A tyrosine near the end of the target chain lies beside a patch of leucine, isoleucine and valine side chains, offering both a ring to pack against and a hydroxyl to hydrogen-bond with. This site belongs to Cmr5, a CRISPR type III-B/RAMP module-associated protein from a Nitrososphaeria archaeon, and the binder is a helical 72-residue miniprotein. All structures and outcomes here are computed predictions, not measurements.

Target: MEKRISEEIIRLVANLFIYGKVYRKTCEILGVKGSTRLAILTLEPPLHLPLVRLKGLLGLIPGQNEERYYHKLRKSLAQCATNLYINTKRGVSVSNEVAEVVNLLPERQAIYRLQLIILKALWIAYLMTVKPLAGE

Starting binder: MTYEEHLLTFKNGKEFKRLAKEIVEAYKRGDREEMDRLIKEVNSDPNLTPEASFAFAAALFRRLLEVEEESQ

This is the structural model for those sequences.
């Protein structure tokens, strides 16, 4: 699928109010202004699942070997992480956590760690937006 | 579990699934005004919880993406 087609589709669904809140909260957690890649990524993984299951789906558990669904999702996540790395190196403002990873780790290790950071940010943003805390 | 399956677990999930299908059909025929009307109808539904709203958006996104992939 061309990125331009995905952008057009995201504009059509952007009026679904809660999606925008999850996307903006993710940007807040990462300390970024946002990007089309991140906006698309917000709708791709099944964020309603536990984080360990999301890591498993994306091949982010060491020793894991599940192929079919991970490649598309993992590629999308990796593209976002690579863009975040490049922008951080260029001096774009980011969260302290992202800045530390980029400044302290070699490129490949940093991009791997950023994938985990982005995934967790999406998951936290989803939960904060769509699920009230237990104990109400 | 897919977002479409997740959507069906919520109150009025079958109705939201039906509305999603109508939006996809309007998309296929290029009827953007009908798409906008239907999206507003979904957004104004008092039974649409935040979790259901997100599941709906993600399920609709996936379906529309599939429509474009099939048309290539």

## Mutant 1

The changes are Tyr27Phe and Phe54Tyr. Binder Tyr27 rests on target Leu12, while Phe54, on helix 4, fills a target pocket lined by Ile18, Tyr19, Val22, Thr42, Leu43, Leu47 and that tyrosine, Tyr126.

The modelled interaction gets weaker. Tyr54 hydrogen-bonds to the target's Thr42 backbone, Phe27 moves to target Glu8 and Ile9, and the far end of helix 4 loses packing. Accommodating the hydroxyl may displace that helix.

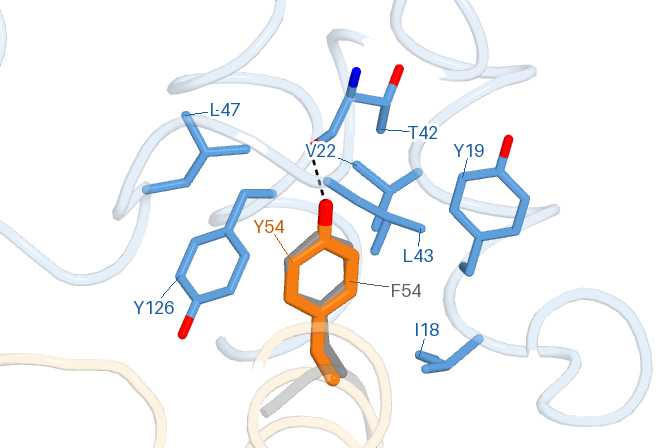
Phe54Tyr, with the old side chain gray, the new one orange and target residues, including Thr42 and Tyr126, blue. Throughout, dashed lines are the polar contacts of just the one model drawn; the text follows the consensus of the predictions, so the two can differ.

## Mutant 2

Phe56Val, Leu60Met, Phe61Glu and Glu68Pro all alter helix 4. Phe61 covers target Ile9, Ile10 and Leu43; the others touch target Leu16, Val13 and Ile5, respectively.

Predicted affinity decreases sharply. Met60 reaches further across the target, but Val56 and Pro68 largely lose contact, and Glu61 approaches target Glu44. Charge repulsion and a helix-breaking proline probably contribute.

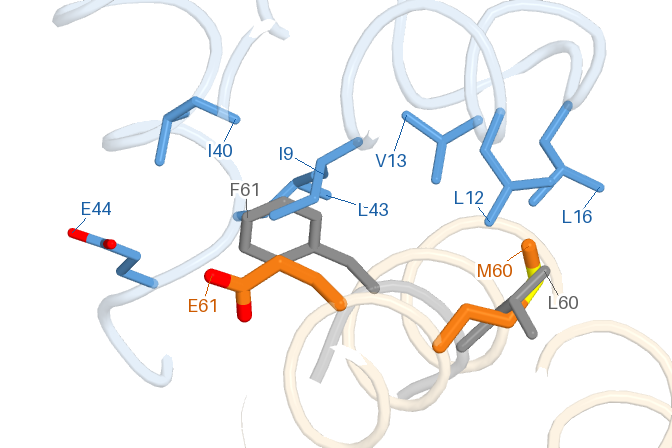
Phe61Glu and Leu60Met near target Ile9, Val13, Leu43 and Glu44.

## Mutant 3

Phe54Met replaces the pocket ring, alongside Leu60Ile, Leu65Phe and Glu68Phe, whose original residues meet target Val13, Ile9 and Ile5.

The predicted effect is strongly negative. Met54 keeps only target Tyr19, Thr42 and Tyr126, and Phe65 finds no lasting partner. A slender methionine seems to underfill the pocket.

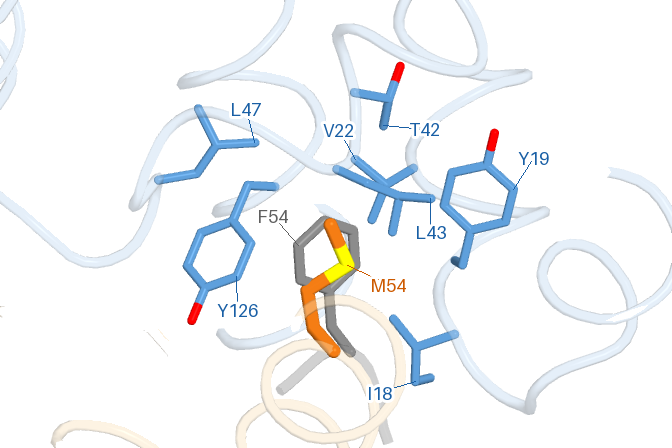
Phe54Met among target Tyr19, Thr42, Leu43 and Tyr126.

## Mutant 4

Tyr3His is paired with Ser53Glu. On helix 1, Tyr3 hydrogen-bonds to the target backbone at Pro45 and Leu47; on helix 4, Ser53 touches target Ile18.

Predicted affinity increases, and this mutant replaces the start as the current lead. His3 bonds to the backbone of target Leu43 and Glu44, and Glu53 to that of target Phe17 and Ile18. The longer carboxylate side chain plausibly reaches amide groups that serine cannot, though either change could be responsible.

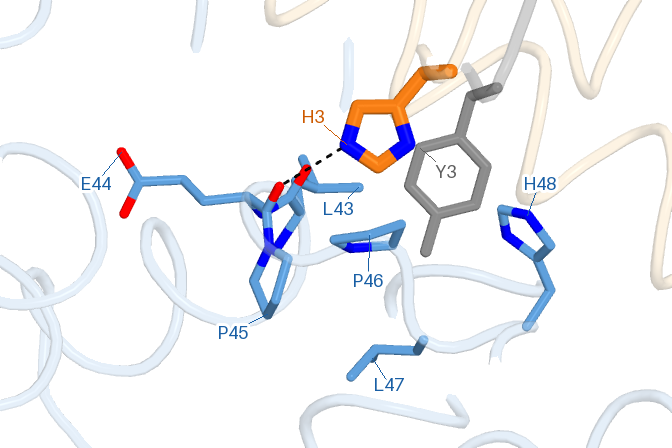
Tyr3His beside target residues Leu43 to His48.

## Mutant 5

This mutant combines Arg32Tyr, Asn43Thr, Pro50Ser and Ala57Ile. On helix 3, Arg32 forms a salt bridge with target Glu8, and Asn43 bonds to the target's Asn15 backbone. Pro50 meets target Ile18 and Val130, and Ala57 meets target Leu16.

The set is predicted to be very damaging, and the binder has no reliable placement. Isoleucine may be too bulky at position 57, and both polar links are at risk.

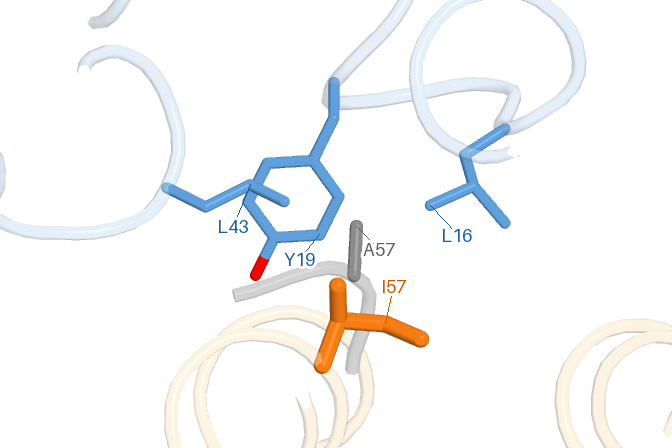
Ala57Ile with target Leu16, Tyr19 and Leu43.

## Mutant 6

Here the changes are His6Tyr, Lys21Asp, Met35Ala and Ser71Ala. His6 hydrogen-bonds to target His48 and Met35 lies against target Leu12; the other two make no steady contact.

The modelled interaction gets stronger, and all four carry forward. Tyr6 still touches His48, without the hydrogen bond, and Ala35 still touches Leu12. Binder Asp36 gains a hydrogen bond to target Asn15, while Arg32 loses its salt bridge. A smaller residue at 35 may let helix 3 settle closer.

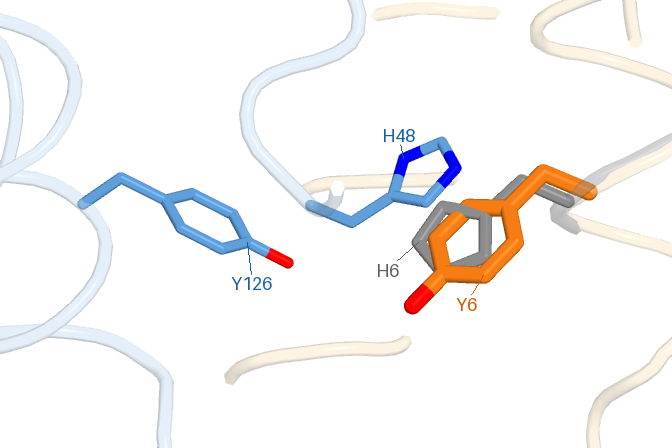
His6Tyr with target His48 and Tyr126.

## Mutant 7

Tyr6Thr, Glu53Tyr, Leu60Glu and Glu68Met come together. Glu53 holds the backbone of target Phe17 and Ile18, while the others touch target His48, Val13 and Ile5.

Predicted affinity decreases steeply, with no dependable bound structure. Likely causes include losing the carboxylate at 53 and placing a charge against nonpolar target Val13.

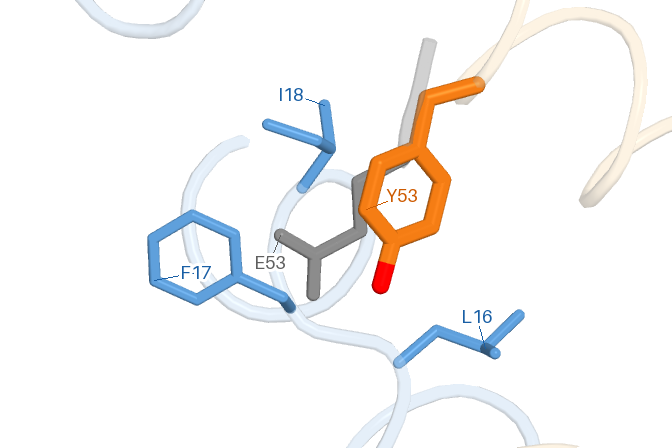
Glu53Tyr beside target Leu16, Phe17 and Ile18.

## Mutant 8

Helix 4 takes Glu51Phe, Phe54Leu, Phe61Lys and Leu65Phe. Glu51 hydrogen-bonds to target Tyr126 and pairs with target Lys131, Phe54 occupies the pocket, and Phe61 and Leu65 cover the patch around target Ile9.

The modelled interaction gets much weaker, and the binder shifts. Leu54 reaches only target Tyr19 and Leu43, Phe51 moves to target His48, and Lys61 pairs with target Glu44. New salt bridges apparently cannot replace the lost aromatic packing.

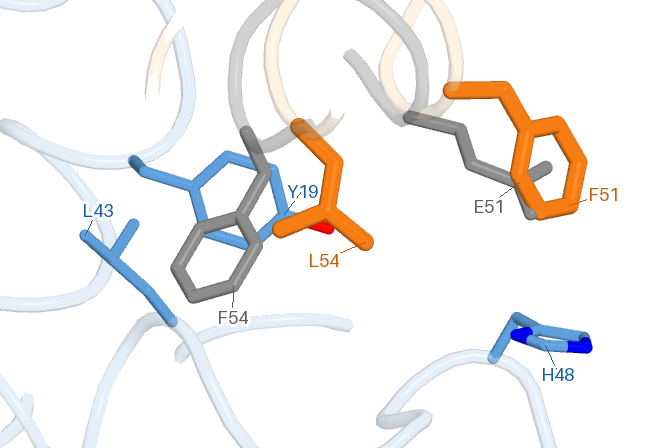
Phe54Leu and Glu51Phe near target Tyr19, Leu43 and His48, with the old binder laid onto the new pose.

## Mutant 9

The changes are Asn12Gly, Ala20Ile, Arg32Lys and Lys40Ala. Of the original residues, only Arg32 stays near the target, close to its similarly charged Arg11.

The predicted effect is positive, making this the current lead. Lys32 just grazes target Glu8, Tyr27 regains target Ile9, and Asp36 loses its hydrogen bond. Reduced repulsion may help, but the contacts do not clearly explain the gain.

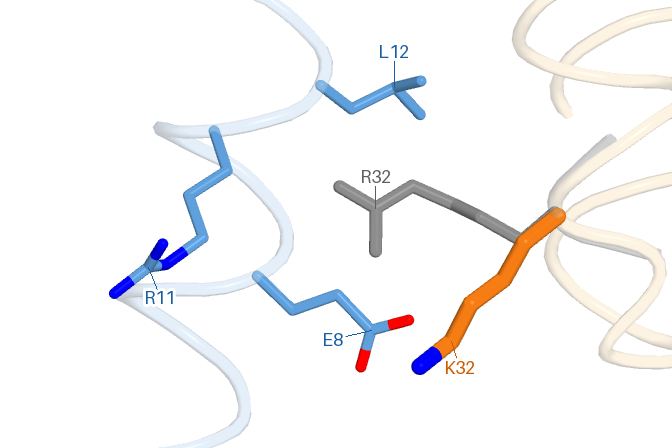
Arg32Lys near target Glu8, Arg11 and Leu12.

## Mutant 10

Ala35Met, Phe54Pro, Phe56Met and Glu68Gln replace residues facing the target's Leu12, pocket, Leu16 and Ile5, respectively.

The combination is predicted to be severely damaging, leaving the binder's position uncertain. Proline probably both empties the pocket and distorts helix 4.

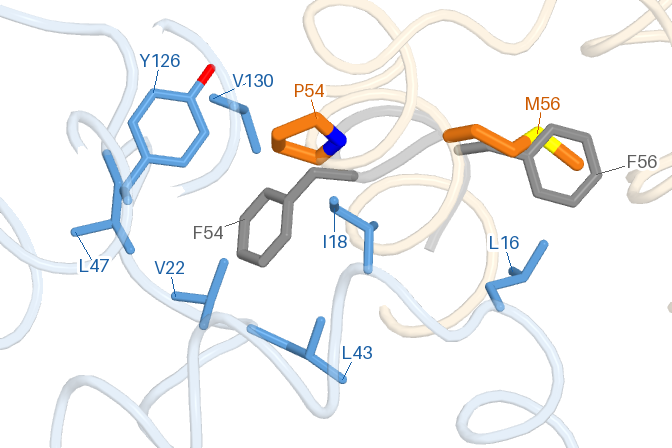
Phe54Pro and Phe56Met near target Leu16, Leu43 and Tyr126, with the mutant laid onto the earlier pose.

## Mutant 11

Tyr6Phe removes a hydroxyl beside target His48, and Glu53Leu replaces the side chain bonded to the target's Phe17 and Ile18 backbone.

Predicted affinity decreases. Phe6 keeps its packing, while Leu53 touches Phe17 and Ile18 without hydrogen-bonding to them. Those missing bonds are the likelier cause, despite new contacts from helix 3.

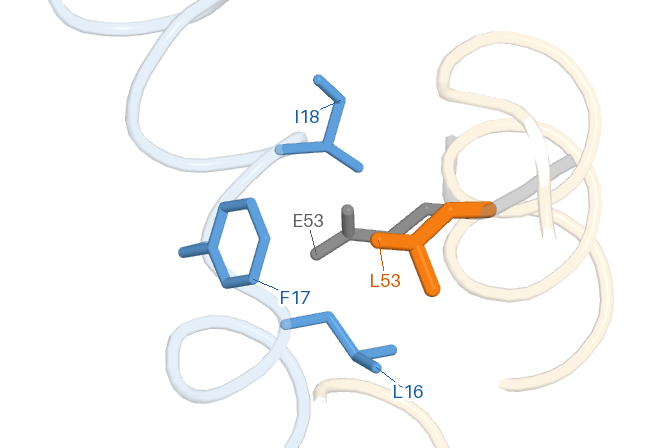
Glu53Leu beside target Leu16, Phe17 and Ile18.

## Mutant 12

This mutant carries His3Phe, Tyr6Ser, Ala58Phe and Glu68Leu. His3 bonds to the target backbone at Leu43 and Glu44, Ala58 brushes target Leu43, and Tyr6 and Glu68 rest on target His48 and Ile5.

A strongly negative effect is predicted, and no trustworthy complex emerges. Helix 1 plausibly loses its hold on the target loop, while Phe58 may crowd the interface.

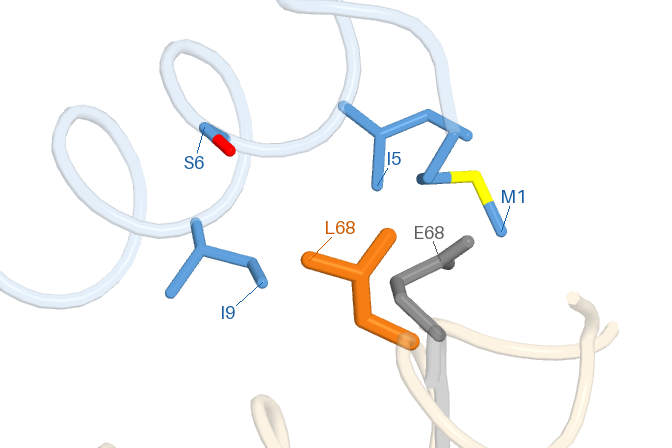
Glu68Leu near target Met1, Ile5, Ser6 and Ile9.

## Mutant 13

Tyr6Phe, Phe54Tyr, Ala57Gly and Phe61Ile alter the binder's contacts with the target's His48, pocket, Leu16 and Ile9 patch, respectively.

The modelled interaction gets far weaker, and the new contacts cannot be read with confidence. Glycine may loosen helix 4 just where both of its anchoring rings are altered.

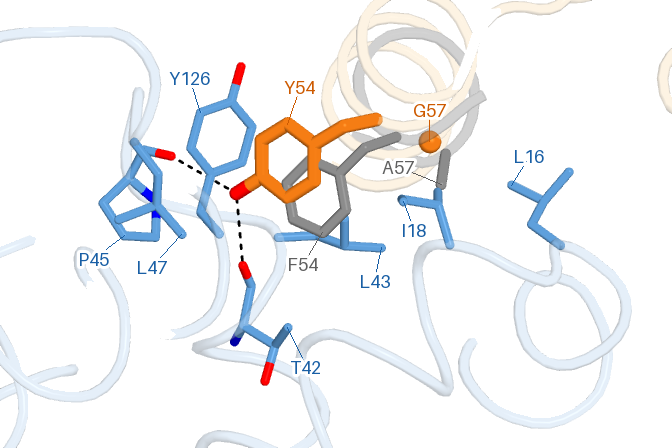
Phe54Tyr and Ala57Gly with target Leu16, Thr42 and Tyr126.

## Mutant 14

Val42Leu on helix 3 accompanies Gln72Ser at the binder's end. The original residues skim target Leu16 and Glu2, respectively.

Both are predicted to be tolerated together, but the current lead stays. Leu42 remains marginal and Ser72 makes no steady contact. Binder Pro50 regains target Ile18 while Asn43 loses its hydrogen bond, perhaps an even trade.

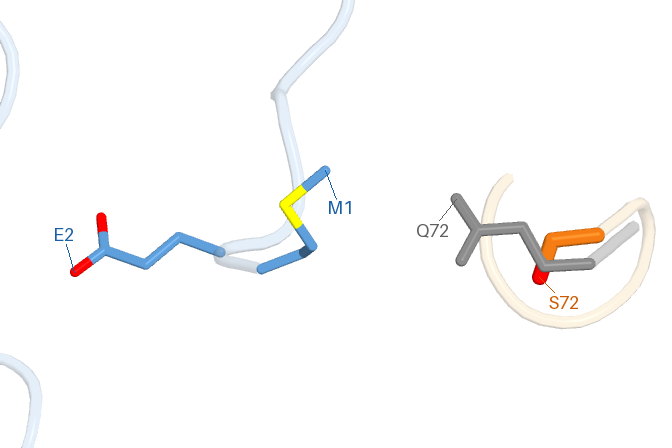
Gln72Ser near target Met1 and Glu2.

## Mutant 15

Glu53Asn, Phe54Tyr, Ala57Gly and Phe61Ala replace helix 4 residues that engage the target's Phe17 and Ile18 backbone, pocket, Leu16 and Ile9 patch, respectively.

Predicted affinity decreases greatly. Asn53 lacks the backbone bonds, Gly57 makes only glancing contact, and Ala61 retains just target Leu43. Tyr54 again bonds to target Thr42 but loses target Ile18 and Tyr19. These losses probably add up.

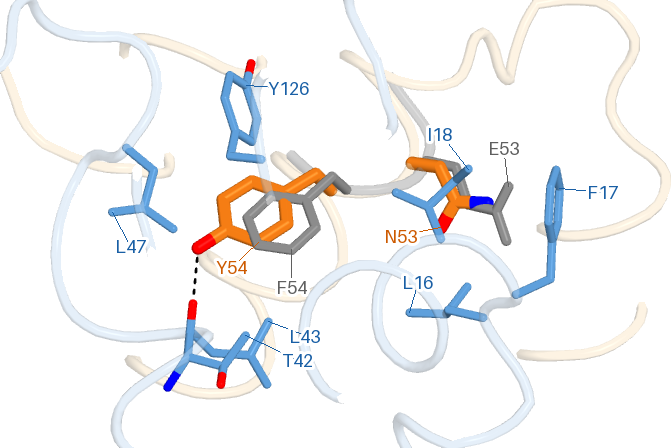
Phe54Tyr and Glu53Asn with target Phe17, Ile18, Thr42 and Tyr126.

## Mutant 16

Leu65Ala and Gln72Asn replace residues that lightly touch target Ile9 and Glu2.

Predicted affinity is essentially unchanged, and neither is kept. Ala65 still grazes Ile9 and Asn72 has no stable partner, suggesting that these side chains contribute little.

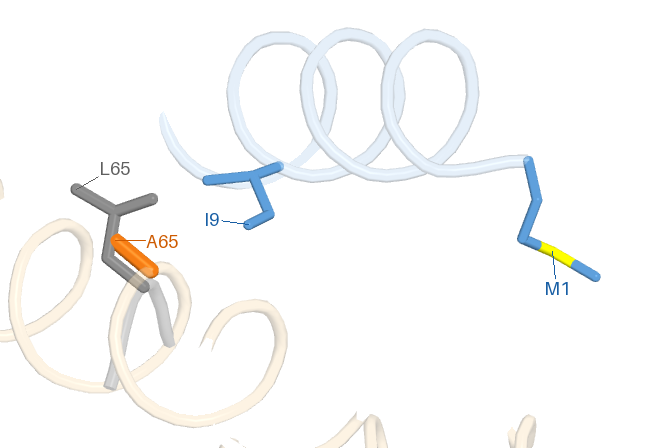
Leu65Ala near target Met1 and Ile9.

## What the predictions favor

The best design is mutant 9, which includes the changes of mutants 4 and 6 and has a far stronger modelled interaction than the start.

Final binder: MTHEEYLLTFKGGKEFKRLIDEIVEAYKRGDKEEADRLIAEVNSDPNLTPEAEFAFAAALFRRLLEVEEEAQ

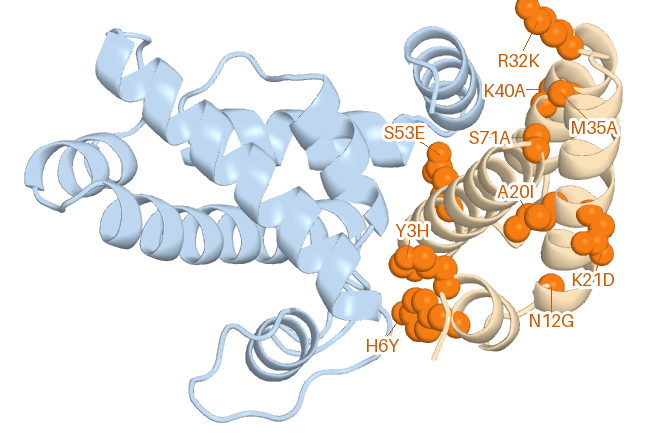
The final complex, with the target pale blue, the binder pale orange and side chains that differ from the start as orange spheres.

The predictions favor a nonpolar face on binder helix 4, with Phe54 in the pocket beside target Tyr126 and Phe61 over target Ile9, Val13, Ile40 and Leu43. Binder Phe56, a small Ala57 and Leu60 complete that face. Around it, they favor polar side chains with specific partners: Glu53 and His3 for exposed target backbone, and Glu51 for target Tyr126 and Lys131. A ring at binder position 6 suits target His48, while positions 42, 65 and 72 appear permissive.

They disfavor shrinking or hydroxylating Phe54, charges at 60 or 61, proline or glycine within helix 4, bulk at 57 or 58, and trading backbone hydrogen bonds for nonpolar contact. Because every mutant combines changes, each of these single-position preferences remains an inference.